Engineer: Which surface does this nanobody cover on its target, a lipocalin-like domain-containing protein from Mucilaginibacter?

The target sequence is: MKNGKNNVAGTWLMVSAQFDPGGKNVPIYGPNAKGLLIFTEDLYFTDIITDLDIPKFASNDRLNGTPEEYEAVATRSFGVYGTYTVDEEGDFFNEHLIAGSFPNWNDTRRDRSQNRIVVYGDELKEQLTLDDGSEALFIWKRAT

The starting nanobody is: EVQLVESGGGLVQAGGSLRLSCVASGITSGFHFAAWYRQPPGNERDWVATINNFATAYADSVKGRFTVSRDNAKNTLYLQMNSLEPEDTATYYCWDYYASIWGQGTLVTVSS

Predicted complex (target, then binder):
């Protein structure tokens, strides 16, 4: 059994998700988006975000949407899971995305230079650096 | 394969206007999350404007003069540039955040 800390373990609820080009705040999702991020003690994570304002399918059939309905789901929601590591201080270090709703994430890896996570008490800040050098900033709050 | 092609650049006198277009070819982008950047001669590429489904944002140097918009039916992103200044001289690029691709650029030259 490890004697190390794990500062990220827990259940986290999304507070905000912002893209920050040139120091400006641009929301990534609509005002009614929800997110759940779970980091387990056995070093798995799962992350689900969805915009509750996505219109319901007219058919009420998940496999029978219009192109517009599928597009709204694809652009305004996702799910992913994988594994992660922490450093000696108990801070997030690396992640391995095993599978998710966007197949191009499958079996990819990110380190803290690409996805920096810092915990301050009941707040988790997640900063992703995008390919154009801009940043996506997620604020999470501990669920309990 | 998706390609982005900018057009509408050219030579314009200070105080003038231009409208840039960026057209996506190949797999339809829709420009759900897109931006304009510019690269002045001999300088780094600078962010100009961003648009998504919920908001637009502008660099302070262009706010009030430039407007980003899109026409999803035509797979086209626009940049309306008004009250142009010599400092706006640059190659302008469009960027699609989801596809992570750049356009080829269109040159805008603003003469004094």
């Amino acid at each position: 059994m490890k004697n190390g800390k794990n500062n990220v373990a827990g259940t986290w609820l999304m507070v905000s998700a912002q893209f920050d080009p040139g120091g400006k705040n641009v929301p990534i999702y609509g005002p009614n988006a929800k997110g759940l991020l779970i980091f387990t003690e056995d070093l798995y994570f799962t992350d689900i975000i969805t915009d509750l304002d996505i219109p319901k399918f007219a058919s009420n059939d998940r496999l029978n949407g219009t192109p517009e309905e599928y597009e709204a789901v694809a652009t305004r929601s996702f799910g992913v899971y994988g594994t992660y590591t922490v450093d000696e201080e108990g801070d997030f270090f690396n992640e391995h995305l095993i599978a998710g709703s966007f197949p191009n994430w499958n079996d990819t890896r990110r380190d803290r230079s690409q996805n920096r996570i810092v915990v301050y008490g009941d707040e988790l800040k997640e900063q992703l650096t995008l390919d154009d050098g801009s940043e996506a900033l997620f604020i999470w709050k501990r669920a309990t | 394969e998706v390609q982005l092609v900018e057009s509408g650049g050219g030579l314009v006198q200070a105080g003038g206007s231009l409208r840039l277009s960026c057209v996506a070819s190949g797999i339809t982008s829709g420009f759900h999350f897109a931006a304009w950047y510019r690269q002045p001669p001999g300088n780094e590429r600078d962010w100009v404007a961003t648009i998504n489904n919920f908001a637009t944002a502008y660099a302070d140097s262009v706010k009030g003069r430039f407007t980003v918009s899109r026409d999803n039916a035509k797979n086209t992103l626009y940049l309306q540039m008004n009250s142009l200044e010599p400092e706006d001289t640059a190659t302008y690029y469009c960027w699609d955040y989801y596809a992570s691709i750049w356009g080829q650029g269109t040159l805008v030259t603003v003469s004094s």

Analyst: It covers the target's F19 and the following loop from P21 to G30, a helical patch at E71 and T75, and the stretch from L130 to D132, where two aspartates sit in a loop. Numbering runs sequentially along each chain, without an antibody scheme. All structures and changes in binding here are computed predictions, not measurements.

Engineer: The first variant combines Y98A and S100N in the binder's CDR3. Y98 has no lasting contact with the target, and S100 only grazes the target's D131. What happens?

Analyst: The pair is predicted to bind worse, so the starting design remains the current lead. The model finds no reliable placement for the variant. Such sparse contacts do not explain the result, though either residue might help shape CDR3.

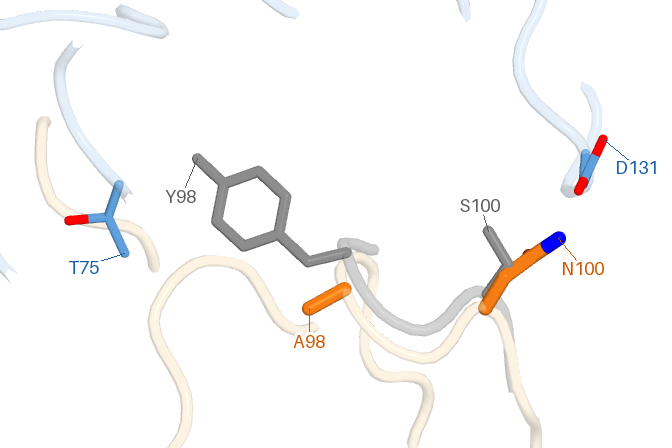
S100N and Y98A near target T75 and D131, with the variant laid onto the earlier pose, old side chains in gray, new ones in orange and target residues in blue. The close-ups each come from a single predicted structure, whose polar contacts are dashed; only those that persist from model to model count as bonds in the text.

Engineer: What about H32Y with F33A, in CDR1? H32 hydrogen-bonds to the target's E71 and rests against E71 and T75, while F33 lies against the target's F19.

Analyst: Together they are expected to enhance affinity, and this variant becomes the current lead. Y32 lies against the target's T75 and R76, A33 makes no steady contact, and the binder's S29 now meets E71. The larger ring may suit the helix, or removing the phenylalanine may let its neighbors settle. Neither replacement can take the credit alone.

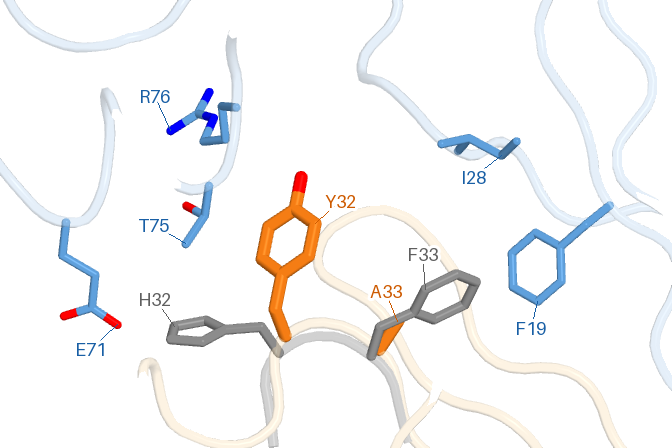
H32Y and F33A with target F19, I28, E71, T75 and R76.

Engineer: In the current lead, Y97 of CDR3 touches the target's F19 and D132 and hydrogen-bonds to D132. How does Y97F fare?

Analyst: It is predicted to be severely damaging and is set aside. No confident binding arrangement emerges. Phenylalanine keeps the ring and lacks only the hydroxyl, which suggests that the hydrogen bond to the aspartate matters.

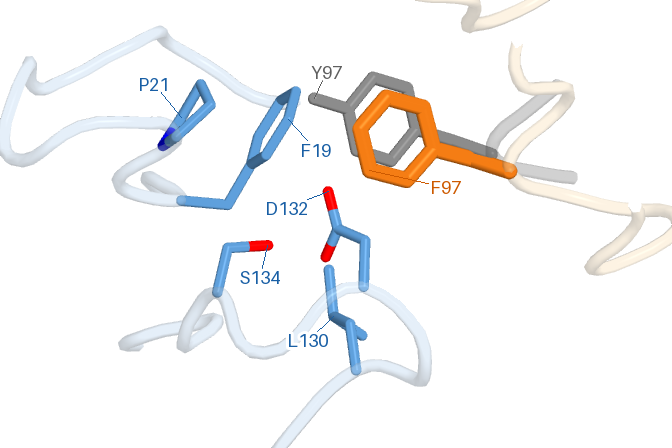
Y97F with target F19, P21, L130, D132 and S134.

Engineer: And Y97R, replacing that same tyrosine between the target's F19 and D132?

Analyst: By the model, this variant is far less likely to bind, so Y97 stays. Its position on the target is uncertain. Arginine could in principle pair with an aspartate, but a flexible, charged chain probably cannot reproduce a rigid ring that meets F19 while presenting a hydroxyl to D132.

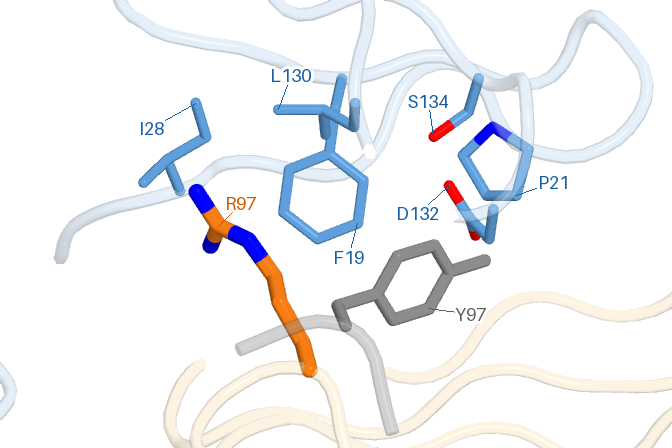
Y97R with target F19, P21, I28, L130, D132 and S134.

Engineer: Take S29K in CDR1 with F54I in CDR2. S29 touches the target's E71, and F54 lies along the target's I28, Y29 and G30.

Analyst: That combination is expected to reduce affinity sharply, and the current lead stands. The model cannot dock it with confidence. A branched isoleucine may cover that loop less well than a flat ring, or lysine may fit poorly at 29 despite the nearby glutamate. The pair does not tell us which.

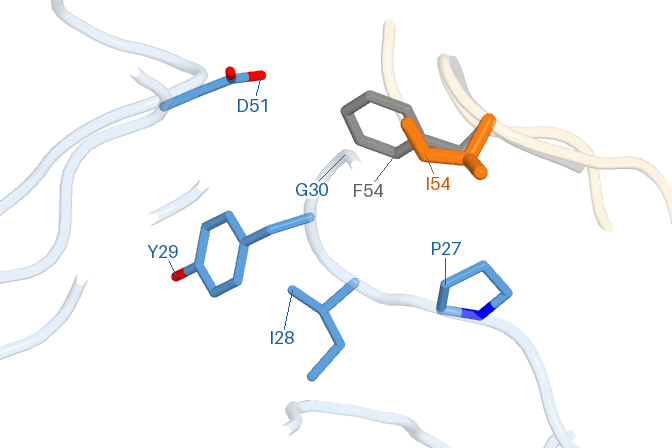
F54I with target P27, I28, Y29, G30 and D51.

Engineer: What comes of Y58H with Y97T? Y58 in CDR2 just brushes the target's K24, and Y97 has its contact with F19 and its hydrogen bond to D132.

Analyst: The variant is predicted to bind worse and is not kept. H58 still brushes K24, while T97 touches F19 but loses D132. The binder's W95 gains a hydrogen bond to D132, and its T50 loses contact with F19. Threonine has a hydroxyl but is probably too short to deliver it. That fits a need for tyrosine's reach and hydroxyl together, although H58 may contribute to the result.

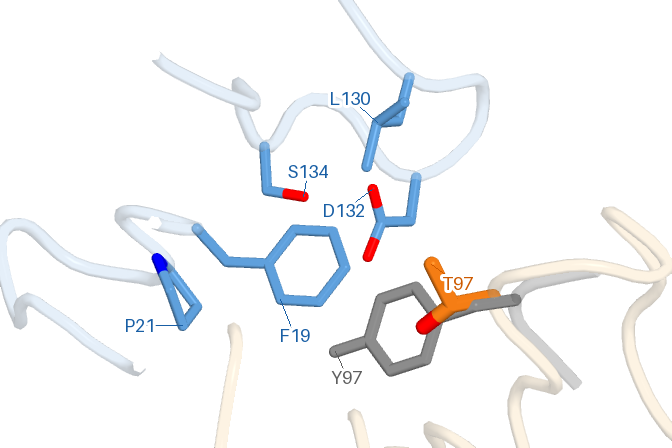
Y97T with target F19, P21, L130, D132 and S134.

Engineer: Back in CDR1, Y32 rests against the target's T75 and R76. What does Y32R do?

Analyst: It is predicted to be neutral, and the current lead keeps Y32. R32 forms a salt bridge with E71 and touches T75. The binder's T50 picks up the target's V26, F54 picks up P27, and W95 hydrogen-bonds to D132. Meanwhile S29 loses E71, T50 loses F19, and Y97 loses its hydrogen bond to D132. Gains and losses plausibly cancel, with W95 perhaps covering for Y97, so a new salt bridge need not mean a net benefit.

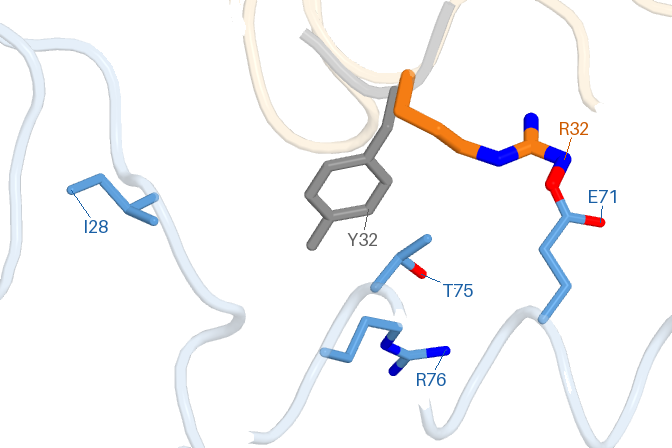
Y32R with target I28, E71, T75 and R76.

Engineer: Consider Y58D with W95R. Y58 has only its glancing contact with the target's K24, while W95 in CDR3 lies against the target's D131 and D132.

Analyst: These are predicted to be strongly deleterious together, and both are dropped. There is no dependable model of the complex. Each new charge looks complementary to its target neighbors, yet charge matching is evidently not enough. Losing the ring at 95 may remove a supporting surface, but the aspartate at 58 could also be responsible.

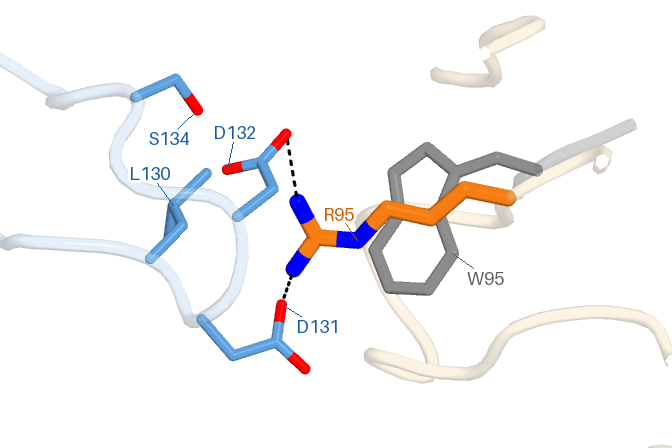
W95R with target L130, D131, D132 and S134.

Engineer: T50 in CDR2 sits against the target's F19 and P21. What is the outcome for T50W?

Analyst: Binding is predicted to be much worse, so T50 remains. The model settles on no clear pose. Tryptophan might seem a natural partner for phenylalanine and proline, but the likely problem is space, since the small threonine already reaches both.

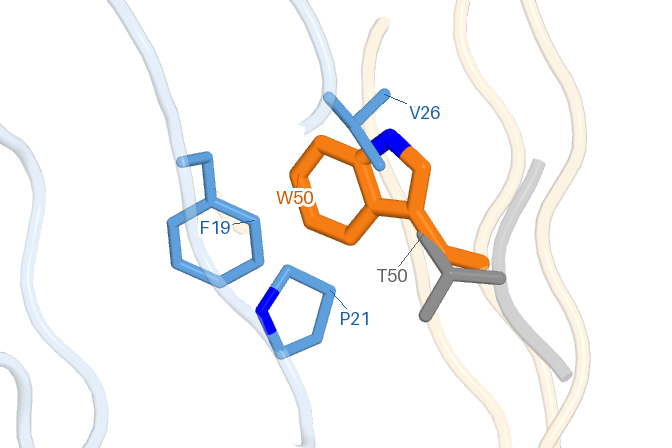
T50W with target F19, P21 and V26.

Engineer: How about S29N with N52R? S29 contacts the target's E71, and N52 in CDR2 hydrogen-bonds to the backbone of the target's P27.

Analyst: The model makes this variant far less likely to bind, leaving the current lead unchanged. It yields no trustworthy placement. A backbone hydrogen bond demands a particular distance and angle, which the much longer arginine may miss. However, both variants that replace S29 fare badly, so a cost at that position is also possible.

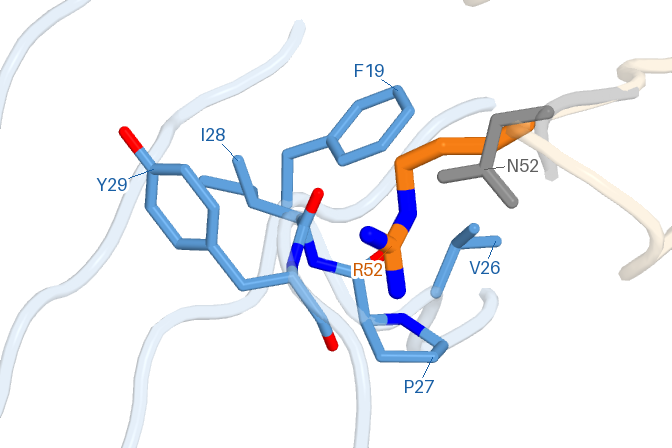
N52R with target F19, V26, P27, I28 and Y29, with the variant laid onto the earlier pose.

Engineer: The binder's G30, in CDR1, has no steady contact with the target. What does G30R bring?

Analyst: This replacement is predicted to be advantageous and joins H32Y and F33A in the current lead. R30 makes only slight contact with the target's E71, and S29 no longer touches that residue. Attraction between the arginine and the glutamate is a reasonable explanation, though so light a contact leaves it tentative.

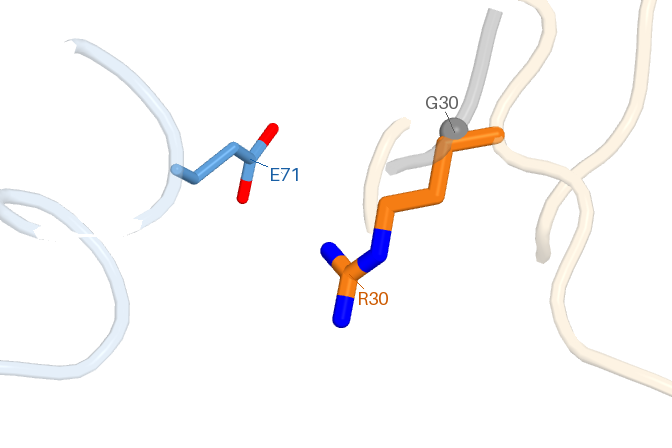
G30R with target E71.

Engineer: With R30 in place, Y97 still touches the target's F19 and hydrogen-bonds to D132. What does Y97F do in this background?

Analyst: A large drop in affinity is expected, and the tyrosine is retained. Once more the model cannot place the binder confidently. The gain in CDR1 apparently does not make up for the missing hydroxyl.

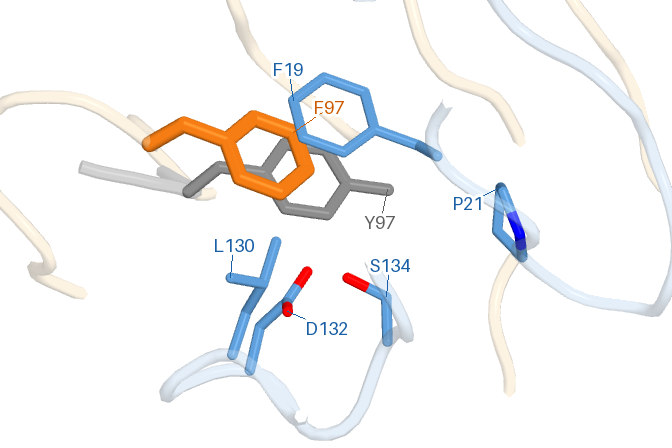
Y97F in the R30 background, with target F19, P21, L130, D132 and S134.

Engineer: What about W95Y, where the tryptophan lies against the target's D131 and D132?

Analyst: It is predicted to bind better and is carried into the current lead. Y95 touches the same aspartates, so the contacts alone do not explain the gain. A smaller ring with a polar tip may sit more comfortably beside this acidic loop.

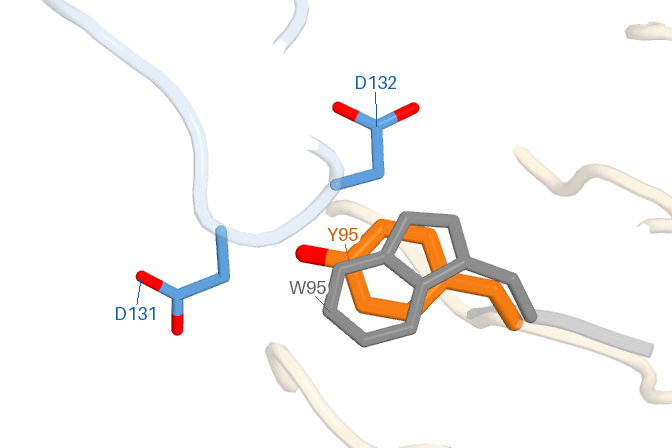
W95Y with target D131 and D132.

Engineer: And Y95H, replacing that new tyrosine next to the target's D131 and D132?

Analyst: Histidine is predicted to be tolerated, with about the same result, so the current lead keeps Y95. H95 holds on to D132 but no longer reaches D131. This suggests that a modest, polar ring is enough and that D132 is the more important partner.

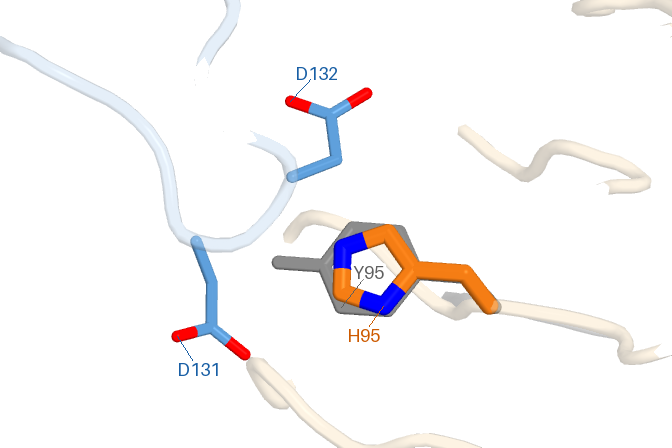
Y95H with target D131 and D132.

Engineer: Y98 in CDR3 still has no persistent contact with the target. How does Y98H turn out?

Analyst: It is expected to leave affinity essentially unchanged and is not adopted. H98 makes no lasting contact either, consistent with a position outside the interface that accepts either ring.

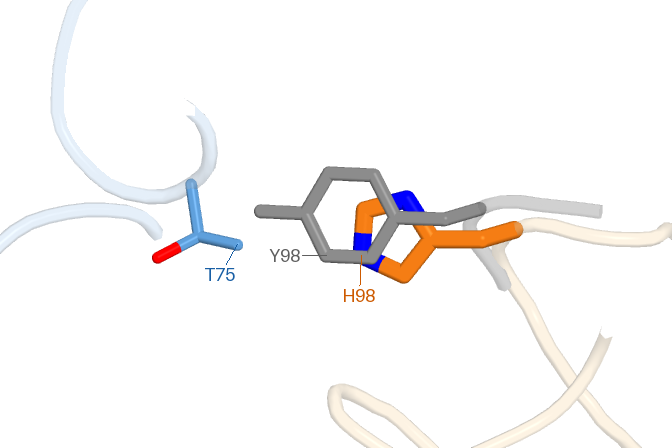
Y98H with target T75.

Engineer: Which design comes out best overall?

Analyst: The one carrying G30R, H32Y, F33A and W95Y. It is predicted to bind far better than the starting nanobody, with a confidently modelled interface. In that complex, R30 forms a salt bridge with the target's E71, and Y32 hydrogen-bonds to E71 while resting against T75.

Its sequence is: EVQLVESGGGLVQAGGSLRLSCVASGITSRFYAAAWYRQPPGNERDWVATINNFATAYADSVKGRFTVSRDNAKNTLYLQMNSLEPEDTATYYCYDYYASIWGQGTLVTVSS

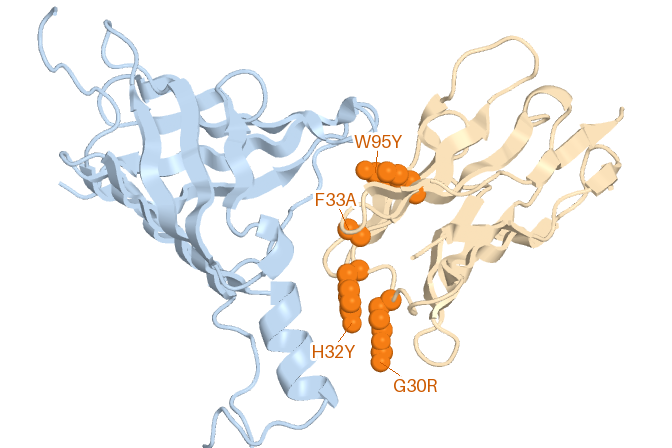
The whole final complex, with the target in pale blue, the binder in pale orange and side chains that differ from the start as orange spheres.

Engineer: So what does this target want from a binder?

Analyst: Around the target's D132, the predictions favor aromatic side chains with polar groups. The clearest preference is for tyrosine at binder position 97, which touches F19 and L130 and hydrogen-bonds to D132. Tyrosine or histidine suits 95. The framework's Y37 also hydrogen-bonds to D132, with W102 alongside, though neither is varied here.

At the target's helix, the predictions favor arginine at 30, near E71, and tyrosine or arginine at 32. Alanine at 33 is favored only as part of a pair.

Along the target's F19 and the following loop, they favor keeping the small T50. N52 at the P27 backbone and F54 along I28 to G30 also look worth keeping, on evidence from paired replacements. W47, A55, A57 and the salt bridge from D60 to the target's K24 complete that surface but are untested.

The predictions argue against bulk at 50, against phenylalanine or arginine at 97 and probably a short side chain there, and against trading a fitted ring or hydrogen bond for a charge merely because an opposite charge lies nearby.